Designing a nanobody against a bacterial plasmid stabilization protein

The surface this nanobody covers on its target, a bacterial plasmid stabilization protein, is mostly helical, with a little strand alongside, and mixes aromatic, aliphatic and charged side chains. Every structure and binding outcome described here comes from computation, not from experiment.

Target sequence: MKARFIAPASLEPDEAVTYYEHQLPGLGYRFFRETSISIERILFMPDAWPKVGERTRRCMLKGFPYALFYVQEQQEILVTAVAHLHRDPEHYRNRIE

Starting nanobody: EVQVVESGGGLVQPGGSLRLSCAASGFNISEYPWAIGWYRQAPGNQHERVAIIFFLGFALYPDSVKGRFTISRDNAKNTGYLQMNSLKSEDTAVYYCAAENVLDDDKNYWGQGTQVTVSS

Co-folded model of the target and the binder:
Amino acid sequence: MKARFIAPASLEPDEAVTYYEHQLPGLGYRFFRETSISIERILFMPDAWPKVGERTRRCMLKGFPYALFYVQEQQEILVTAVAHLHRDPEHYRNRIE
Amino acid sequence: EVQVVESGGGLVQPGGSLRLSCAASGFNISEYPWAIGWYRQAPGNQHERVAIIFFLGFALYPDSVKGRFTISRDNAKNTGYLQMNSLKSEDTAVYYCAAENVLDDDKNYWGQGTQVTVSS
């Protein structure tokens, strides 16, 4: 099984990585590593996280106020958002199915 | 077997440019959870990471090279690149490419190294 990002979602980690790296050198790398760990866990157990829509599930990142939003397609996990938990949900609301 | 092989080192004058290549095999550089890192080591110094590019294409640099070095990749050729501009004598080092599994900090797959010499 593979993970894929839709175009808006593929750009969202860049902003977070840039922000955290500016706060402390190496923190952007740690954000990206936690994103990657969460993707691995989703690929291993796609049904493990709660639904937040009809098909969309939300996996919170450890140590950062961010979540991965995803749907399971036939042979892949489709990441639909990488978003801050406590900020403006309008940026990704229409991606929650 | 995961392998990387560097090329493109050489002698260049201060202010010049070089482009290093990192040919990867045994894994796909654009797939989770891989990253390509570039490191350098001058005699008497510890190694220093000078660039890393993650599987989604994001790159990070330390302040020592930011704005002068650019990491990139060609996914079709499974090859990473390090463009080094505005080279200084302090950039003289052996440069190493590494395949990094971001889930396992303990195990990098290192190339053989390529010498870069910046001298008048």

Residues are numbered sequentially along each chain, not by an antibody scheme. Each variant is made from, and compared with, the incumbent, the best design so far. The first incumbent is the starting nanobody, which cannot be placed reliably on the target.

1. What does Tyr32Asn + Phe54Arg + Phe58Arg do, trading aromatic rings in the binder's CDR1 and CDR2 for polar groups? Result: Predicted affinity decreases. Neither design has a trustworthy pose, so contacts cannot explain the loss.

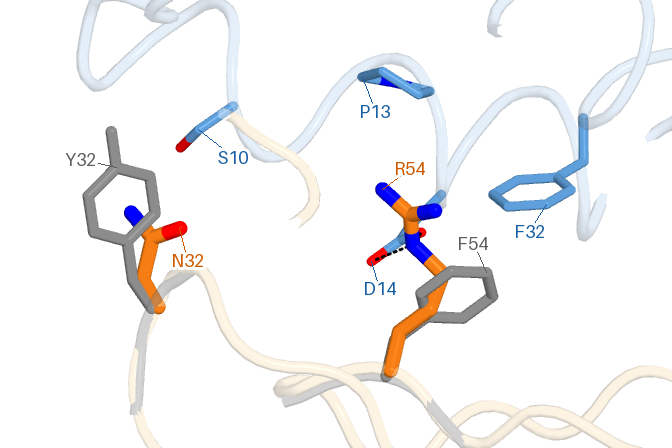
Tyr32Asn + Phe54Arg (old side chains gray, new orange) near target Ser10, Pro13, Asp14 and Phe32 (blue), with the old binder laid onto the new pose. Only one of the repeated predictions is pictured each time, with dashes for its possible hydrogen bonds; only those that persist from model to model count as bonds in the text.

2. How does Leu103Asn fare, putting a small amide in CDR3? Result: The variant is a poorer predicted binder, and its placement stays uncertain.

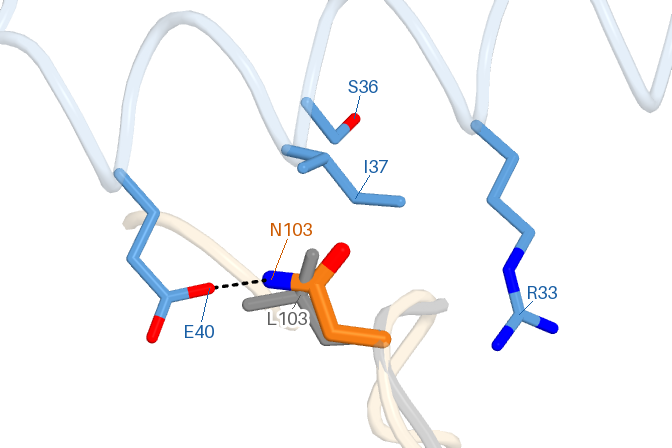
Leu103Asn beside target Arg33, Ser36, Ile37 and Glu40.

3. What about Ile52Phe + Phe55Trp + Leu103Arg, adding bulk to CDR2 and a positive charge to CDR3? Result: A predicted loss, with no dependable interface to interpret.

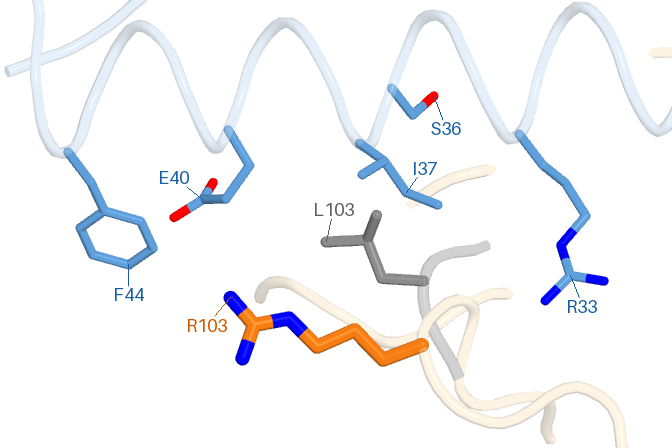
Leu103Arg with target Arg33, Ser36, Ile37, Glu40 and Phe44.

4. What happens when Glu100Phe + Val102Tyr + Leu103His brings rings into CDR3? Result: The combination is predicted to weaken binding, and the pose remains unresolved.

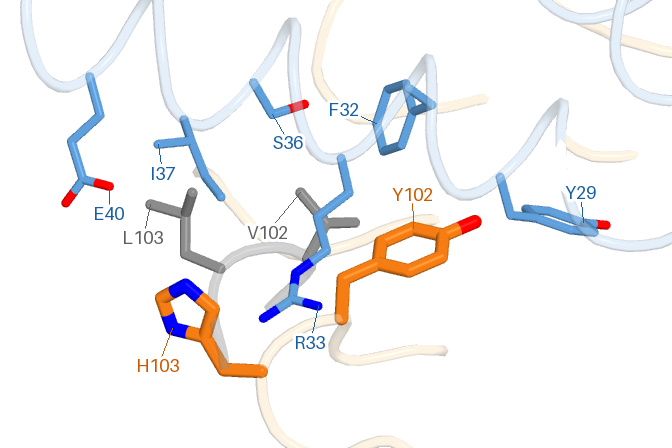
Val102Tyr + Leu103His near target Tyr29, Phe32, Arg33 and Glu40.

5. How does Leu56Asn fare, making CDR2 more polar? Result: Predicted affinity decreases, again without reliable contacts to say why. The starting nanobody remains the incumbent.

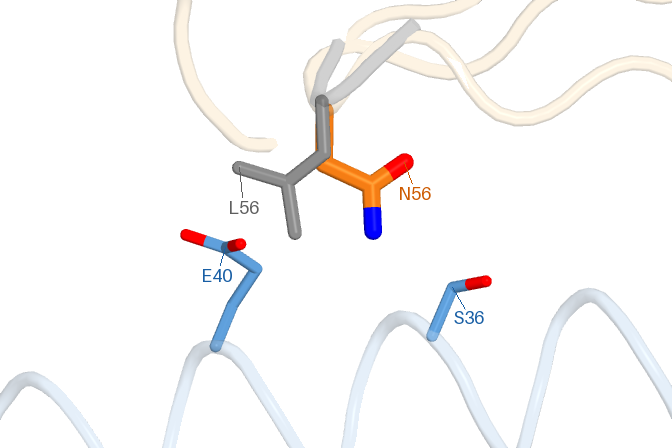
Leu56Asn near target Ser36 and Glu40, with the old binder laid onto the new pose.

6. What does Pro33Arg + Val102Leu + Asp105Glu do, placing longer side chains in CDR1 and CDR3? Result: A large predicted gain makes this the incumbent, now with a well-defined pose. Binder Arg33 forms a salt bridge with target Glu40, as binder Glu105 does with the target's own Arg33. Binder Leu102 rests against target Tyr29 and Ser36 and makes a backbone hydrogen bond to target Arg33. Paired charges and nonpolar packing probably anchor the nanobody, though no mutation can be credited alone.

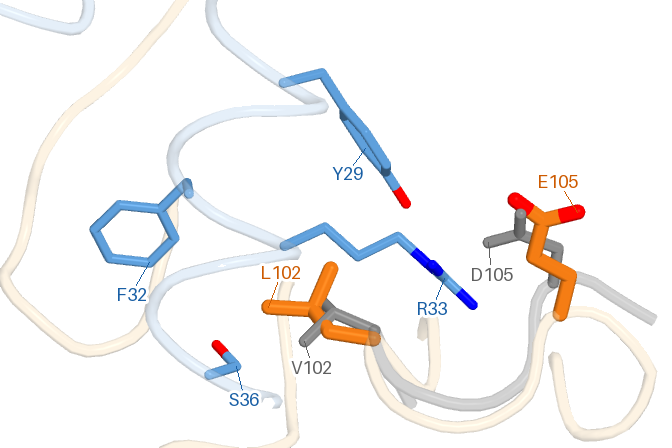
Val102Leu + Asp105Glu with target Tyr29, Phe32, Arg33 and Ser36.

7. Binder Glu100 hydrogen-bonds to target Tyr29, so what does Glu100Tyr do? Result: It is predicted to diminish binding sharply. Tyr100 finds no lasting partner, and binder Arg49 also loses touch with Tyr29. The carboxylate likely accepts a hydrogen bond from the target's hydroxyl in a geometry the larger ring cannot reproduce.

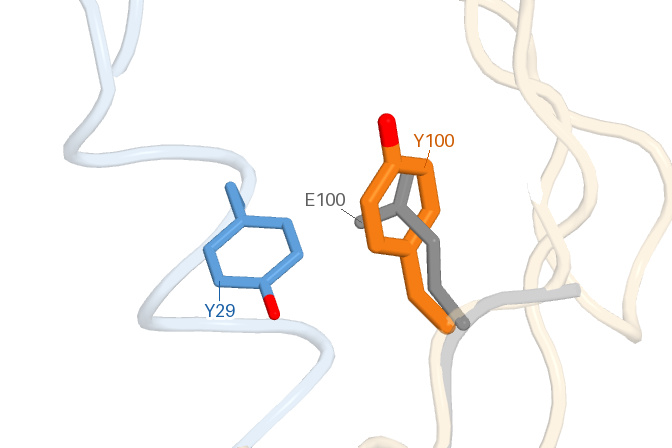
Glu100Tyr beside target Tyr29.

8. What comes of Tyr32Asp + Phe54Met + Leu103Asn? Binder Tyr32 lies against target Ser36, Ile39, Glu40 and Leu43, with a hydrogen bond to Glu40 and a backbone one to Ser36. Binder Phe54 touches target Tyr29 and Phe32, while Leu103 covers target Ser36, Ile37 and Glu40. Result: The variant is a far poorer predicted binder, and its pose shifts. Asp32 and Asn103 hold no steady contact, although Met54 extends its reach to target Arg33 and Ser36. Binder Phe55 leaves target Phe5, Phe32 and Ile39 for Glu40. Putting an acid near Glu40 in place of a ring may drive the shift, but the effects are entangled.

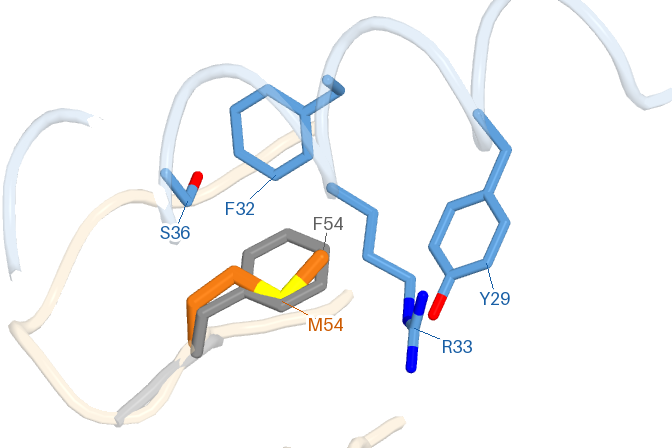
Phe54Met near target Tyr29, Phe32, Arg33 and Ser36, with the old binder laid onto the new pose.

9. How does Phe55Leu + Leu102Tyr + Leu103Ile fare? Binder Phe55 sits on target Phe5, Phe32 and Ile39, and the leucines line the target helix between Tyr29 and Glu40. Result: Predicted affinity decreases greatly, and no reliable pose survives. The side chains stay largely hydrophobic, which suggests that shape matters too.

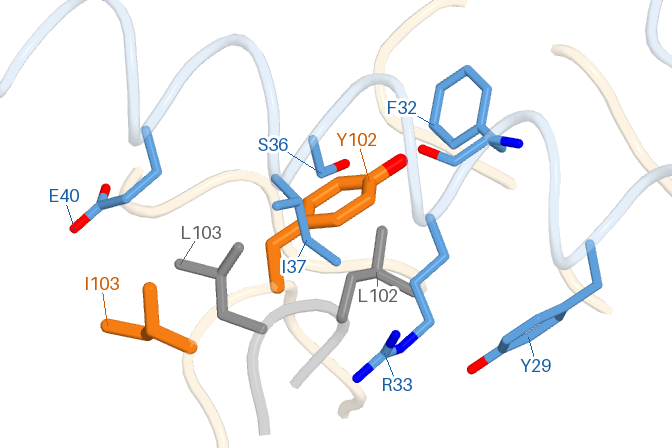
Leu102Tyr + Leu103Ile near target Tyr29, Ser36, Ile37 and Glu40, with the variant laid onto the earlier pose.

10. What about Tyr32Met + Phe55Tyr + Leu102Phe? These binder positions meet the target around Glu40, Phe5 and Tyr29, respectively. Result: A large predicted loss, with the placement again uncertain. Losing Tyr32's hydrogen bond to Glu40, adding a hydroxyl at a nonpolar patch or crowding position 102 could each contribute.

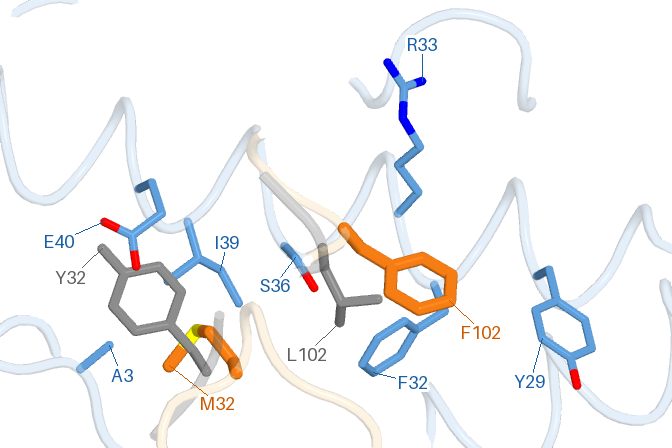
Tyr32Met + Leu102Phe with target Tyr29, Phe32, Ser36, Ile39 and Glu40.

11. What does Phe58Leu + Leu102Val + Lys107Tyr do? Binder Phe58 touches target Asp14 and Phe32, Leu102 touches target Tyr29 and Ser36, and Lys107 has no stable contact. Result: The set is predicted to weaken binding greatly. Leu58 exchanges target Phe32 for Val17, Val102 no longer reaches target Ser36, and Tyr107 stays unengaged. Binder Arg49 and Leu56 also part from target Tyr29 and Ser10, respectively. The smaller side chains at 58 and 102 plausibly loosen the packing.

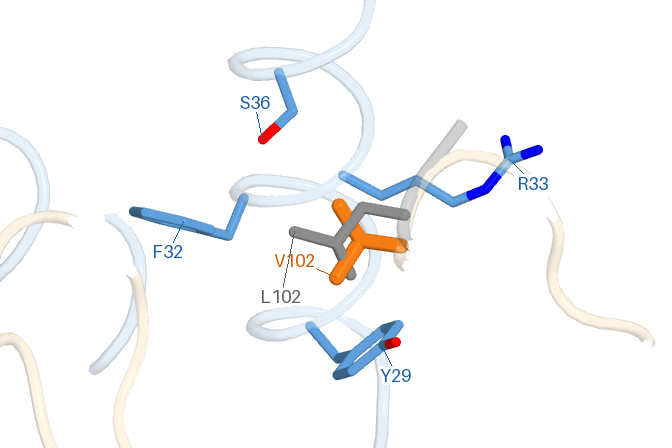
Leu102Val beside target Tyr29, Phe32, Arg33 and Ser36.

12. Binder Asn108 in CDR3 has no lasting contact with the target, so what does Asn108Val do? Result: It is predicted to boost binding, and the variant becomes the incumbent. Val108 makes no steady contact either. Elsewhere, binder Phe55 gains target Thr35 and Leu56 gains target Pro13, while Arg49 loses target Tyr29. An indirect effect on loop shape is possible, but the contacts do not settle the cause.

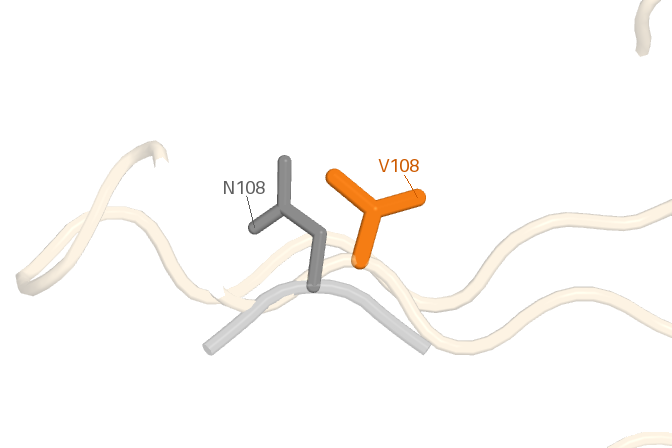
Asn108Val, with no target residue close enough to draw.

13. How does Leu56Asn fare now that binder Leu56 nestles against target Phe5, Ser10, Pro13 and Phe32? Result: Predicted affinity is about unchanged, and the incumbent stays. Asn56 keeps the Phe32 contact and hydrogen-bonds to target Asp14 and the Ser10 backbone. These bonds seem to offset the lost packing, whereas the same mutation was a predicted loss in the unanchored starting design.

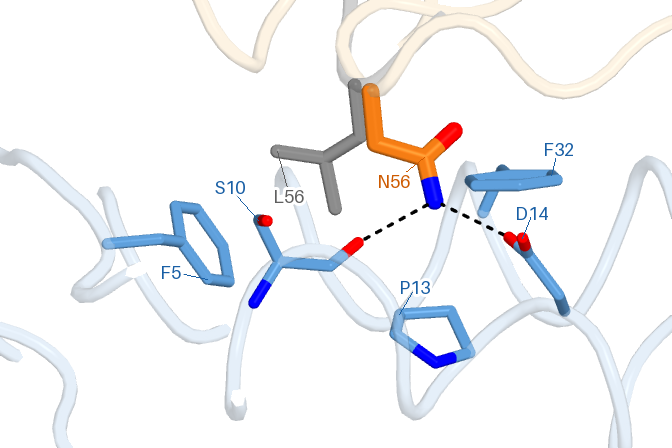
Leu56Asn among target Phe5, Ser10, Pro13, Asp14 and Phe32.

14. What if Leu56Phe puts a ring in that same spot? Result: This is a much poorer predicted binder. Phe56 touches the same target residues as leucine, while binder Leu60 loses target Val17. The extra bulk may displace CDR2, though the contacts hardly explain so large a drop.

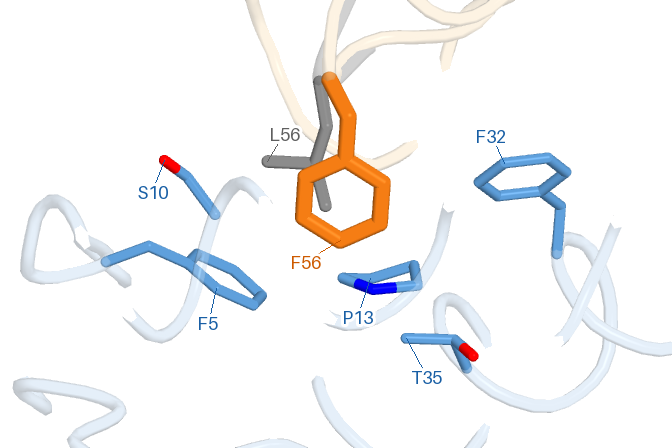
Leu56Phe among target Phe5, Ser10, Pro13, Phe32 and Thr35.

15. What comes of Phe54Val + Leu102Trp + Leu103Asn? Binder Phe54 leans on target Tyr29 and Phe32, and the leucines together cover target Tyr29, Ser36, Ile37 and Glu40. Result: Predicted affinity decreases steeply, and the pose becomes unreliable. Removing the ring at 54 and enlarging 102 may spoil the fit around target Tyr29.

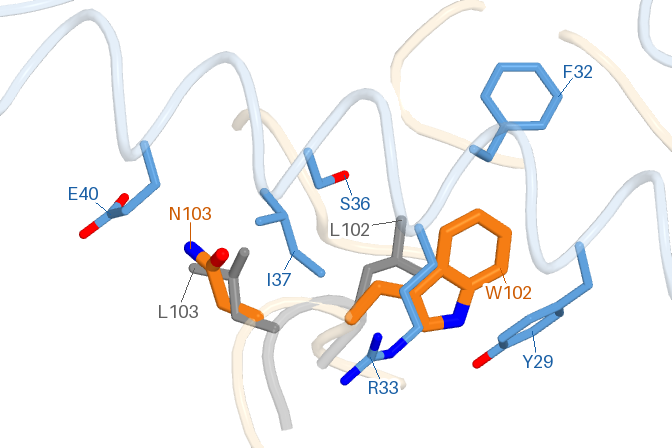
Leu102Trp + Leu103Asn near target Tyr29, Phe32, Ser36 and Glu40, with the variant laid onto the earlier pose.

16. What comes of Leu56Asn + Phe58Tyr + Leu103Asn? Binder Leu56 meets target Phe5, Ser10, Pro13 and Phe32; Phe58 meets target Asp14, Val17 and Phe32; and Leu103 meets target Ser36, Ile37 and Glu40. Result: The variant is a better predicted binder and becomes the incumbent. Asn56 again bonds to target Asp14 and the Ser10 backbone. Tyr58 keeps the ring's contacts and adds a hydrogen bond to target Thr18, while Asn103 hydrogen-bonds to target Ser36, Glu40 and the Ile37 backbone. Binder Tyr32 and Phe55 give up some contacts. Since Leu56Asn alone was neutral on this incumbent, the gain probably involves Tyr58, Asn103 or both. Earlier losses with Asn103 may reflect an unsettled pose or its companion mutations.

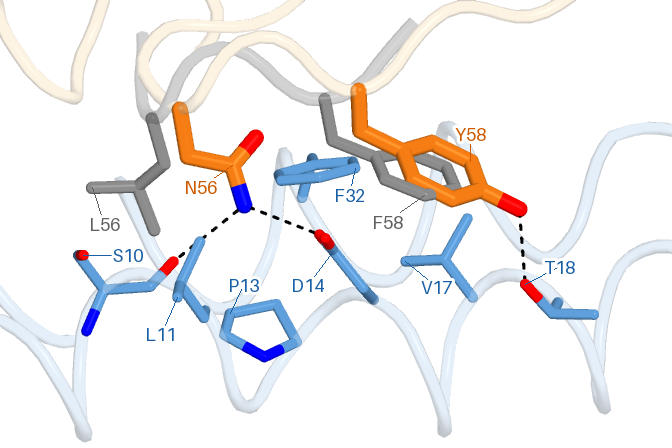
Leu56Asn + Phe58Tyr with target Ser10, Asp14, Val17, Thr18 and Phe32.

17. Binder Asn103 hydrogen-bonds along target Ser36, Ile37 and Glu40, so what does Asn103Phe do? Result: It is predicted to diminish binding. Phe103 touches Ile37 and Glu40 without those bonds, and binder Leu102 loses target Ser36. In this pose, a compact amide appears to suit the partly polar surface better than a ring.

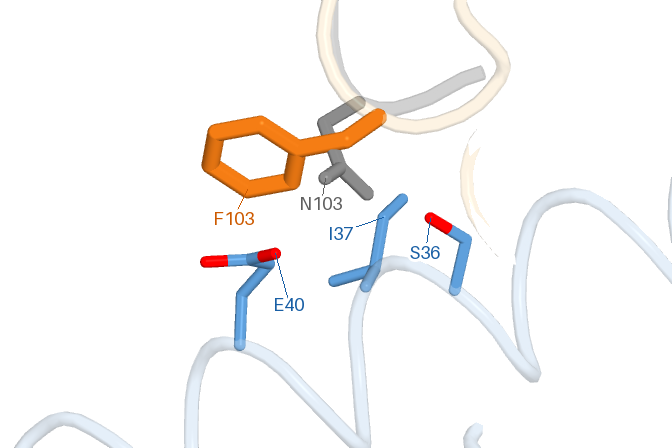
Asn103Phe beside target Ser36, Ile37 and Glu40.

The best design overall is variant 16, carrying Pro33Arg + Leu56Asn + Phe58Tyr + Val102Leu + Leu103Asn + Asp105Glu + Asn108Val. It is a far better predicted binder than the start, with a confidently modelled interface.

Final nanobody: EVQVVESGGGLVQPGGSLRLSCAASGFNISEYRWAIGWYRQAPGNQHERVAIIFFNGYALYPDSVKGRFTISRDNAKNTGYLQMNSLKSEDTAVYYCAAENLNDEDKVYWGQGTQVTVSS

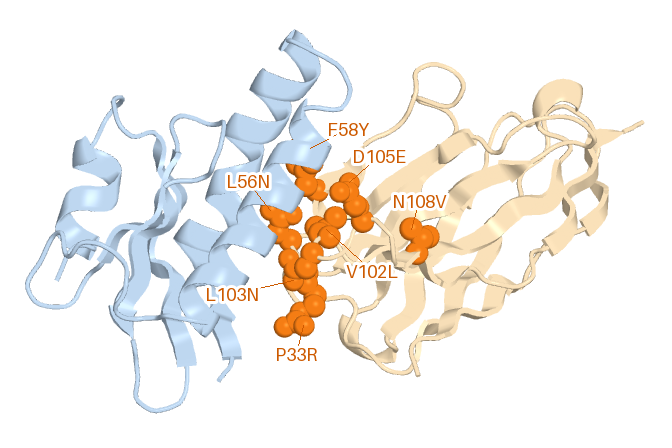
The final complex, with the target pale blue, the binder pale orange and side chains that differ from the start as orange spheres.

What does this target want from a binder? The predictions favor hydrophobic cover for target Phe5, Tyr29 and Phe32, supplied by binder Ile52, Phe54, Phe55 and Leu102. Around that core they favor matched charges, with binder Arg33 facing target Glu40 and binder Glu105 facing target Arg33. They also favor hydrogen-bonding side chains: Glu100 for target Tyr29, Tyr32 and Asn103 around target Ser36 and Glu40, and Tyr58 for target Thr18. Once the pose is established, binder position 56 accepts leucine or asparagine, and valine is preferred to asparagine at 108, apparently indirectly.

The predictions argue against the aromatic replacements tried singly at binder positions 56, 100 and 103. They also disfavor resizing Leu102 or replacing binder Tyr32, Phe54 or Phe55, although that evidence comes only from combined mutations.